# Mutating an antibody against a colicin D immunity domain protein

The target was a colicin D immunity protein domain-containing protein from Burkholderiaceae: MQTTELLQELIDAVEAGGDAATFLGEAFISFYRGGKNKVDLRDSCKLDQRNFQLFTEMLTLRRRPGWSDDELHRVEQQIKKLLQITA

The starting binder was an antibody Fv: VH: EVQLVESGAEVKKPGSSVKVSCKASGGNATVYSMSWVRQAPGQGLEWMGRINFVLGLTRYAQKFQGRVTITADESTSTAYMELSSLRSEDTAVYYCARLRRIGRVWIMDYWGQGTTVTVSS VL: QSALTQPASVSGSLGQSVTISCTGTSSNIGGYDYVSWYQQHPGKAPNLMIYDTTRASGVSNRFSGSKSGNTASLTISGLQAEDEADYYCSSEADKYTLVFGGGTKLTVL

Modelled complex:
């Protein structure tokens, strides 16, 4: 899946709301910022097949040719806002 | 609360292009995507396409692929729809609508007032 | 023709109930796709009424949505004159793209 499409899929999954959306959104923030932004990886076992695929592909984002910190930062900011609305 | 304000009515000749703007205001105006929907006189709604403000990613209905270009300026919270090679059949009201997802459902929960585009020689 | 099929018109008397159908395929309504419903009065923009089976904020409880198989339904109980409008269903058509049904004109007798 191309990077921009993966990012759109992740945003759409967070927009959807619910426990899976919260995990994916928090996982993205943890992935991007690290530090005290943690998720319980055991919660990944509760994801359906589609959301689990999105989670595993998220981990590849900084390993892809031409990845952009600015793009990931903007997506992280959007995800933070979505989590506040949908929480 | 979000408000969507579209640009004014346009009269165009066949073969020309039109560009309609949609300015979103209110909290979280660019957090969600924007859709464009048109309605010819006496006809139903036709979904044209969408854009994500943050990513700039667009998708178009197959009918409009190649003639429609949707763009956005996140800094001004404004989306644009440009339709080229205009024909009389493109005479319609053009709406922008905020597009978001809840669960597995896509919704258009806020709509602009509509922009009348008339194509005549 | 639209991938979502609606009757062209329905009618009902004041105080009665009507149901508007929206029929798709197993790949949109019966599969992963869910329907949203819009009301449009003449000369005005559409207004979101129902998403899947949930009423949008501020929508009267006279409006309800249901789904069975490949058909979504909008039911309006206790019909009032102001319910006379056009009603559209919408769903995902392809990934990231949407479609509207052809619309249903509701006449209140």
């Amino acid at each position: 899946m191309q990077t921009t499409e993966l990012l759109q899929e992740l945003i759409d999954a967070v927009e959807a709301g619910g426990d899976a959306a919260t995990f994916l959104g928090e996982a993205f923030i943890s992935f991007y910022r690290g530090g005290k932004n943690k998720v319980d990886l055991r919660d990944s076992c509760k994801l359906d097949q589609r959301n689990f695929q999105l989670f595993t592909e998220m981990l590849t984002l900084r390993r892809r040719p031409g990845w952009s910190d600015d793009e990931l930062h903007r997506v992280e900011q959007q995800i933070k806002k979505l989590l506040q609305i949908t929480a | 609360e979000v408000q969507l304000v579209e640009s004014g009515a346009e009269v165009k000749k066949p073969g020309s292009s039109v560009k309609v703007s949609c300015k979103a205001s209110g909290g979280n105006a660019t957090v969600y995507s924007m859709s464009w929907v048109r309605q010819a006189p006496g006809q139903g709604l036709e979904w044209m396409g969408r854009i994500n403000f943050v990513l700039g990613l667009t998708r178009y209905a197959q009918k409009f692929q190649g003639r429609v270009t949707i763009t956005a300026d996140e800094s001004t919270s404004t989306a644009y729809m440009e339709l080229s090679s205009l024909r009389s059949e493109d005479t319609a009201v053009y709406y922008c609508a905020r597009l978001r997802r809840i669960g597995r459902v896509w919704i258009m929960d806020y709509w602009g007032q509509g922009t009348t585009v008339t194509v005549s020689s | 023709q639209s991938a979502l099929t609606q009757p062209a018109s329905v009618s009902g008397s004041l105080g009665q109930s009507v149901t508007i159908s929206c029929t798709g395929t197993s790949s949109n309504i019966g599969g992963y796709d869910y329907v949203s419903w819009y009301q449009q009065h003449p000369g005005k923009a559409p207004n979101l009424m129902i998403y899947d089976t949930t009423r949008a904020s501020g929508v009267s409880n006279r409006f309800s949505g249901s789904k069975s198989g490949n058909t979504a339904s909008l039911t309006i109980s206790g019909l009032q004159a102001e319910d006379e409008a056009d009603y559209y269903c919408s769903s995902e058509a392809d990934k990231y793209t949407l479609v509207f049904g052809g619309g249903t004109k509701l006449t209140v007798l």

The site was mostly helical. One stretch of the target presented the acidic E5, E9, D12 and E15 alongside T4, L7, Q8, I11 and A16. Another contributed R74, V75, Q78, K81, L82 and I85. Binder residues are labelled heavy or light below, and each chain is numbered sequentially.

All structures and binding changes were computed predictions, with nothing measured in the lab. Each mutant was built on and compared with the working design, the best sequence up to that point.

## Heavy L55→Y and I102→V

Heavy L55, in CDR-H2, rested against target L7, Q8, I11 and V75, while heavy I102, in CDR-H3, grazed target A16. The mutant was predicted to fall far short of the working design. It had no reliable binding pose. Tyrosine may have been too bulky for the leucine's niche, though the valine could also have contributed.

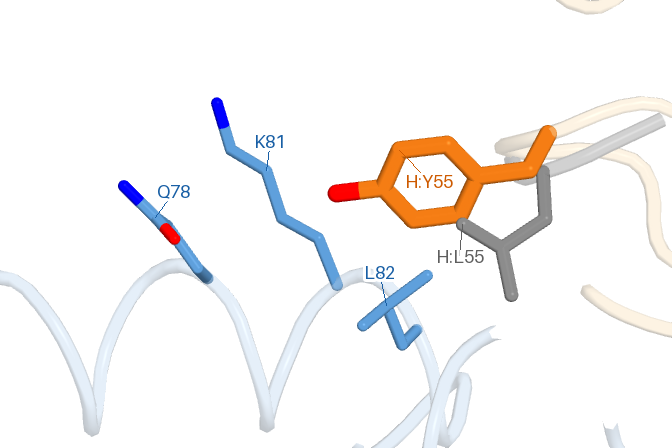
Heavy L55→Y with the old binder overlaid on the new pose, showing the old side chain in gray, the new in orange, and target Q78, K81 and L82 in blue. Throughout, dashed lines are the polar contacts of just the one model drawn; the text follows the consensus of the predictions, so the two can differ.

## Heavy N28→D and light A93→V

Heavy N28, in CDR-H1, lay against target I85, and light A93, in CDR-L3, had no consistent partner. The pair was likely a wash for predicted binding and was not kept. Aspartate still touched target I85, and valine made no lasting contact. Aspartate closely resembles asparagine in shape, which probably mattered more here than charge.

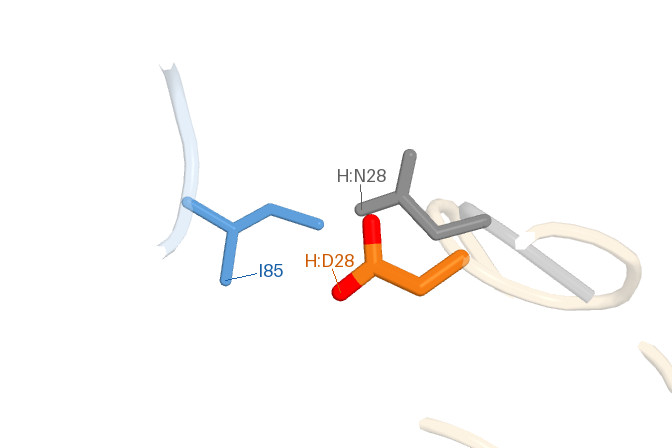
Heavy N28→D beside target I85.

## Heavy V54→L and R101→K

Heavy V54, in CDR-H2, touched target R74 and Q78, with a backbone hydrogen bond to R74. Heavy R101, in CDR-H3, made a backbone hydrogen bond to target E15 and leaned on A16. Predicted affinity worsened sharply. Without a trustworthy pose the cause was unclear, although the longer leucine might have crowded the helix.

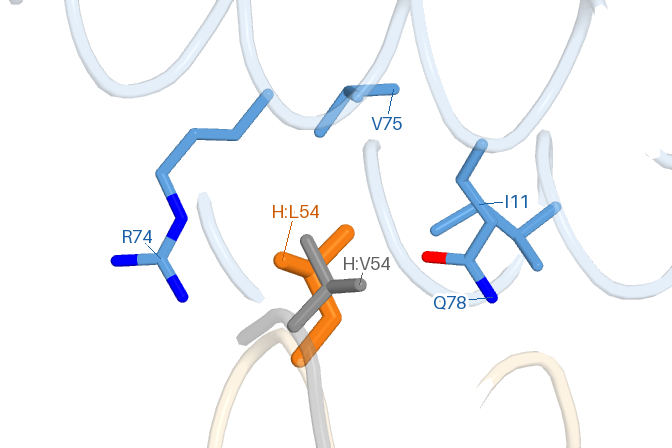
Heavy V54→L with target I11, R74, V75 and Q78.

## Heavy Y32→L and R100→K

Heavy Y32, in CDR-H1, spanned target E15 and L82, while heavy R100, in CDR-H3, only brushed E15. The modelled binder badly underperformed the working design and could not be placed with confidence. Leucine may have lacked the reach of the aromatic ring, but its effect was not separated from the lysine's.

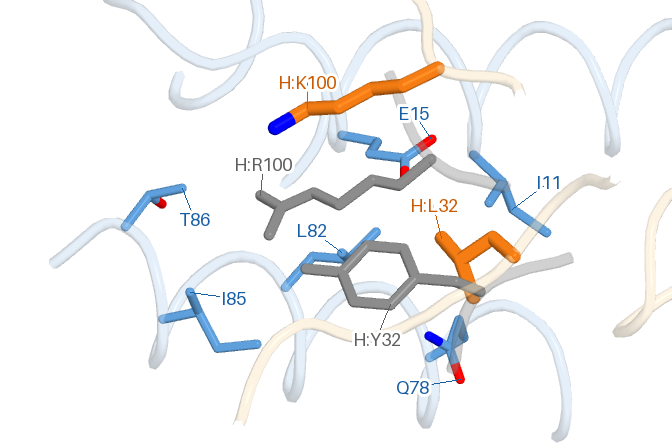
Heavy Y32→L and R100→K with target I11, E15, Q78, L82 and I85.

## Heavy R101→Y and light K95→N

Heavy R101 engaged target E15 and A16. Light K95, in CDR-L3, formed a salt bridge with target E9 while sitting near the like-charged target R50. The pair was predicted to be a major setback. No dependable pose emerged. Removing two positive charges plausibly weakened the attraction to this acidic surface.

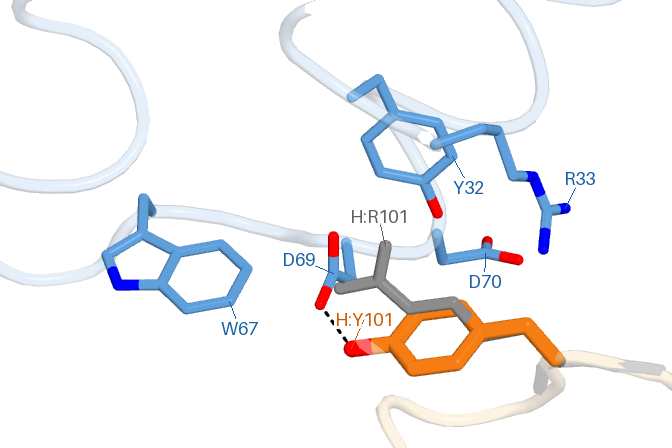
Heavy R101→Y, with the old binder overlaid on the new pose, and target Y32, R33, W67, D69 and D70.

## Heavy V54→I and R100→Y

Heavy V54 sat against target R74 and Q78, and heavy R100 skimmed target E15. Expected affinity dropped steeply, and the binding pose was uncertain. Isoleucine, like leucine, is larger than valine, which hinted at limited room. The charge lost at heavy 100 was another possible cause.

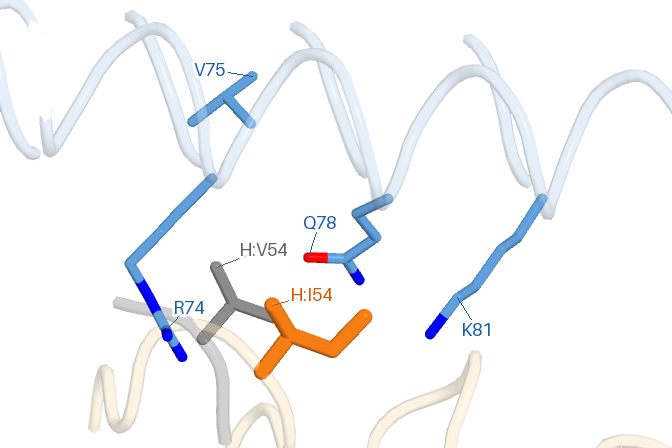
Heavy V54→I with target R74, V75, Q78 and K81.

## Heavy L57→F and light K95→R

Heavy L57, in CDR-H2, touched target T4 and Q8, and light K95 paired with target E9. The mutant was predicted to outperform the working design by a wide margin, and both mutations were carried forward.

Phenylalanine kept the leucine's contacts and added target E5. Arginine retained the salt bridge and also lay against E9, though it remained near target R50. The broad ring and the flat guanidinium group probably covered the helix more fully, but neither could be credited alone. Elsewhere, light Y32 gained packing and a hydrogen bond with target D48, and heavy R101 came near the positive charge of target R50.

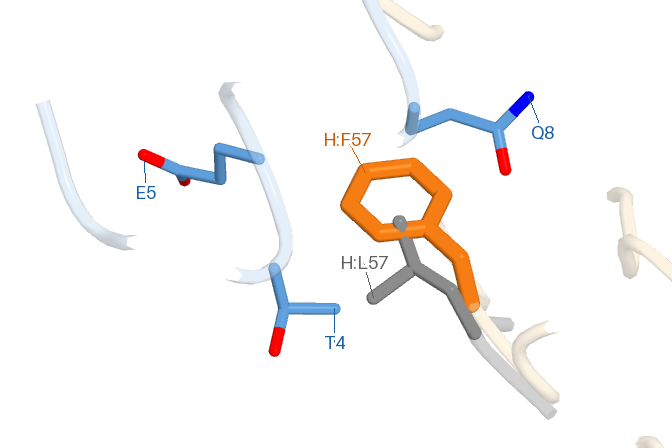
Heavy L57→F with target T4, E5 and Q8.

## Heavy V54→L and light Y32→Q

Heavy V54 still touched target R74 and Q78. Light Y32, in CDR-L1, hydrogen-bonded to target D48 and rested against D48 and R50. The prediction pointed to a large setback, with no credible pose. Every enlargement of heavy V54 had fared poorly, suggesting a tight fit, although each came with a second mutation.

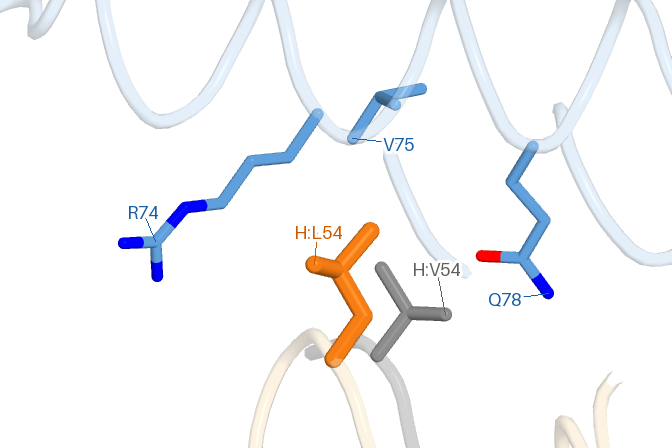
Heavy V54→L with target R74, V75 and Q78.

## Heavy R50→N and R104→S

In the working design, heavy R50 in CDR-H2 formed a salt bridge with target D12, as did heavy R104 in CDR-H3 with target D48. Predicted affinity worsened.

Neither replacement held a steady contact, and light Y32 let go of target D48 and R50. Heavy R101 gained packing against target D12 and E15, and light Y96 against target Q8. That apparently did not make up for the lost charge pairs.

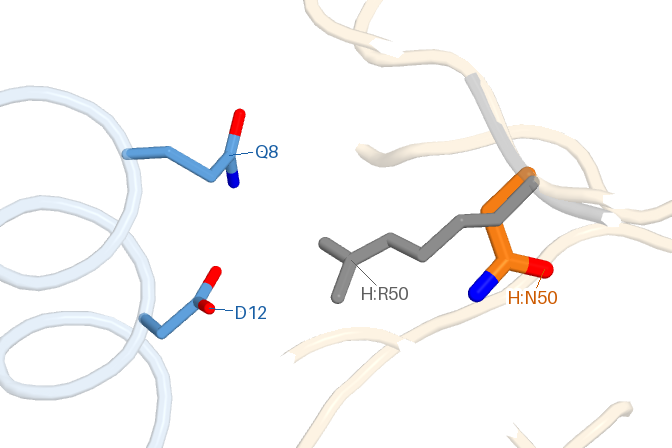
Heavy R50→N with target Q8 and D12.

## Heavy L55→Q and light Y32→D

Heavy L55 occupied the largely hydrophobic patch of target L7, Q8, I11 and V75, while light Y32 met target D48 and R50. The modelled binder performed far below the working design.

Glutamine kept target I11 and V75 and hydrogen-bonded to Q78, but lost L7 and Q8. Heavy N52 also stopped packing against target Q8, and the aspartate found no stable partner. A polar amide probably suited the patch poorly, and target D48 may have repelled the aspartate.

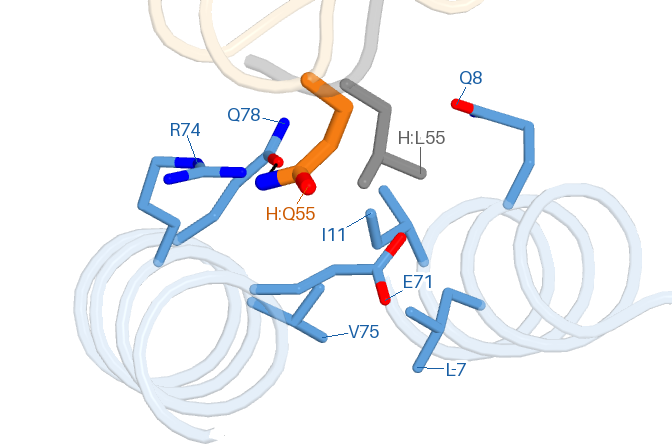
Heavy L55→Q with target L7, Q8, I11, V75 and Q78.

## Heavy F57→Y and L99→G

Heavy F57 covered target T4, E5 and Q8, while heavy L99, in CDR-H3, hardly reached target E15. The pair was likely a severe setback for computed binding. The pose was too uncertain to interpret. Glycine could have loosened the loop, or the added hydroxyl could have been hard to accommodate.

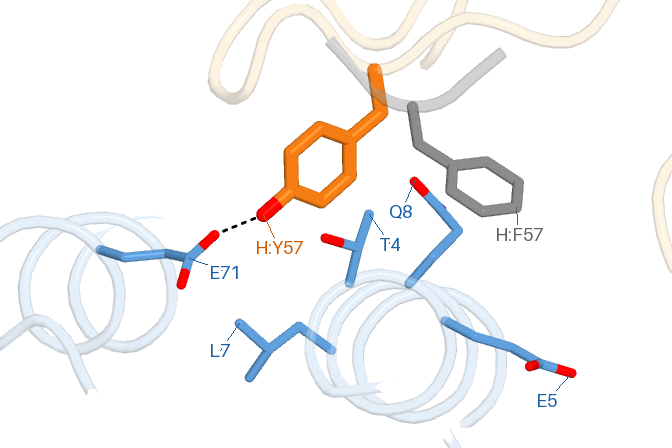
Heavy F57→Y with target T4, E5, L7, Q8 and E71.

## Heavy R50→L and L55→M

Heavy R50 paired with target D12, and heavy L55 filled the patch around target L7 and I11. Expected affinity fell a long way, and no convincing pose remained. Methionine preserved hydrophobic character, but leucine could not form a salt bridge, making heavy 50 a plausible, unproven source of the loss.

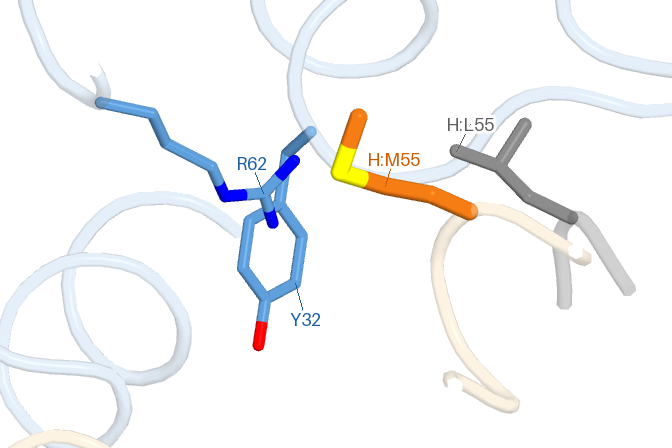
Heavy L55→M, with the old binder overlaid on the new pose, and target Y32 and R62.

## Heavy L99→R and R101→K

Heavy L99 grazed target E15. Heavy R101 made backbone hydrogen bonds with target E15 and A16, leaned on A16 and lay near target R50. The mutant was predicted to trail the working design badly.

The new arginine still only grazed target E15, while lysine touched A16 without the hydrogen bonds. CDR-H1 contacts changed too: heavy N28 lost target I85, and heavy V31 lost target K81 and its bond to Q78, although heavy Y32 picked up Q78. A long, charged residue at heavy 99 may have disturbed how the loops sat.

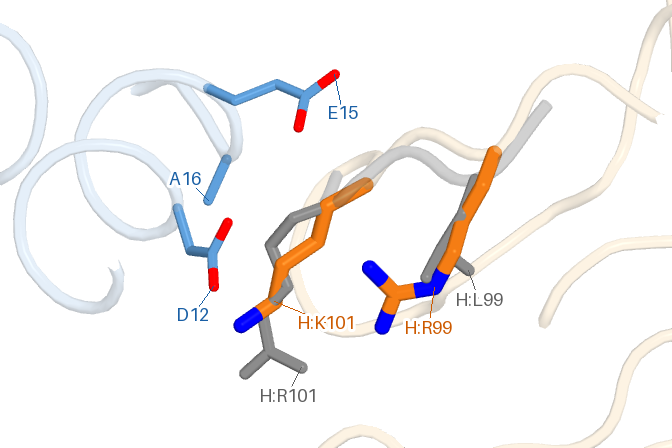
Heavy R101→K and L99→R with target D12, E15 and A16.

## Heavy G103→A and R104→Q

In CDR-H3, heavy G103 hydrogen-bonded backbone to backbone with target A16, and heavy R104 paired with target D48. These mutations were a predicted setback.

Alanine preserved the backbone bond, but glutamine had no persistent contact, and light Y32 again lost target D48 and R50. Both mutants that neutralized heavy R104 shared this pattern, suggesting that its charge helped, although neither tested it alone.

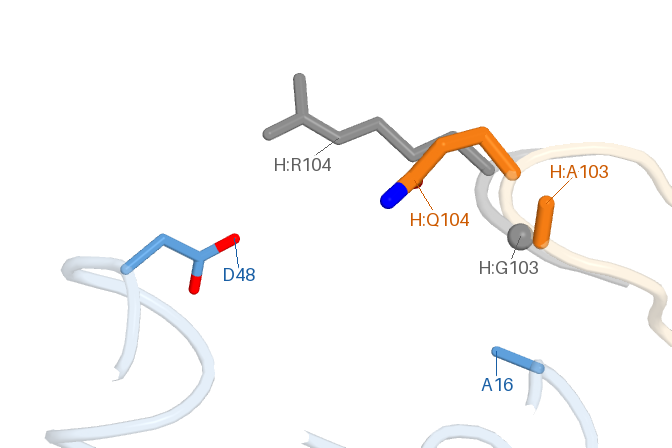
Heavy G103→A and R104→Q with target A16 and D48.

## Heavy R50→D and light R95→K

Heavy R50 formed a salt bridge with target D12, and light R95 both paired with and lay against target E9. Computed affinity worsened greatly, leaving no reliable pose. An aspartate facing target D12 would probably turn attraction into repulsion, and the return to lysine may have cost some packing.

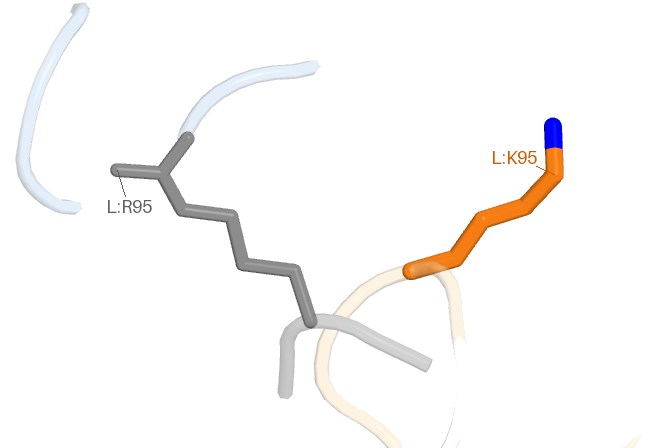
Light R95→K, with the old binder overlaid on the new pose and no target residue near enough to draw.

## Heavy R101→K and light Y96→F

Heavy R101 held target E15 and A16 through backbone hydrogen bonds, close to target R50. Light Y96, in CDR-L3, touched target E5 and E9 and hydrogen-bonded to E9. The mutant was predicted to outperform the working design, and both mutations were kept.

Lysine retained the bond to target E15 and the packing against A16. It lost the A16 hydrogen bond but no longer sat near target R50. Phenylalanine gave up the bond to target E9 and lay across E5, Q8 and E9. Light Y32 lost its contacts with target D48 and R50, so those appeared dispensable.

Reduced repulsion or better ring packing could explain the gain. Heavy R101→K had also appeared in two much poorer mutants, so its partners there may have done the damage, or its effect depended on context.

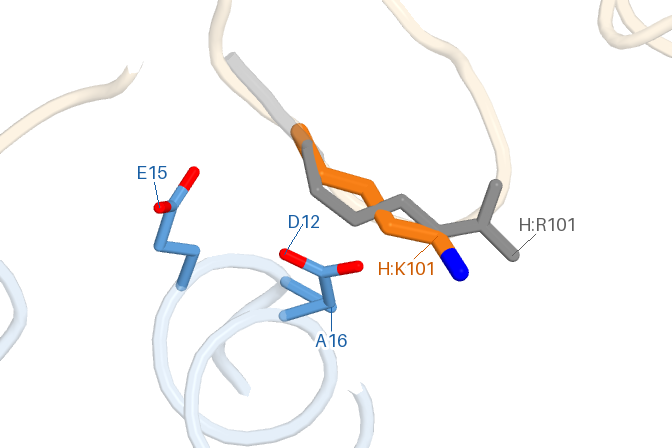
Heavy R101→K with target D12, E15 and A16.

## The resulting design

The best design carried heavy L57→F and R101→K with light K95→R and Y96→F: VH: EVQLVESGAEVKKPGSSVKVSCKASGGNATVYSMSWVRQAPGQGLEWMGRINFVLGFTRYAQKFQGRVTITADESTSTAYMELSSLRSEDTAVYYCARLRKIGRVWIMDYWGQGTTVTVSS VL: QSALTQPASVSGSLGQSVTISCTGTSSNIGGYDYVSWYQQHPGKAPNLMIYDTTRASGVSNRFSGSKSGNTASLTISGLQAEDEADYYCSSEADRFTLVFGGGTKLTVL

It was predicted to bind far better than the start, with a confidently modelled interface. Light R95 formed salt bridges with target E5 and E9, and heavy R59 also paired with E5.

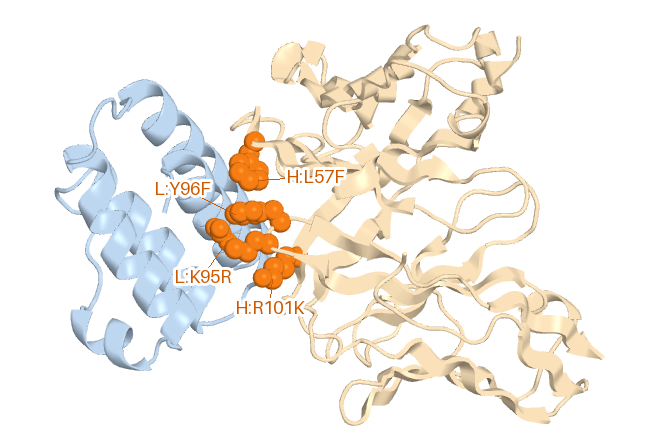
The final complex, with the target in pale blue, the binder in pale orange and the side chains that differ from the start as orange spheres.

## What this target wants from a binder

The predictions favored positive side chains along the acidic helix: arginine at heavy 50 for target D12, at heavy 59 for E5, and at light 95 for E5 and E9. Beside them, they favored phenylalanine at heavy 57 and light 96, covering the surface around target E5 and Q8.

A compact valine at heavy 54 and a hydrophobic leucine at heavy 55 suited the neighboring surface. Heavy V31, Y32, N52 and W106 supplied further packing, while heavy 101 and 103 held target E15 and A16 through backbone hydrogen bonds. Either arginine or lysine could serve at heavy 101, depending on the other mutations.

The predictions disfavored enlarging heavy 54, replacing heavy L55 or Y32, removing the positive charge at heavy 50, and putting glycine or arginine at heavy 99 despite its slight contact. Neutralizing heavy R104 also looked unfavorable, although its salt bridge was absent from the final interface. Because the mutations came in pairs, each of these single-position preferences is an inference, best supported where several mutants agreed.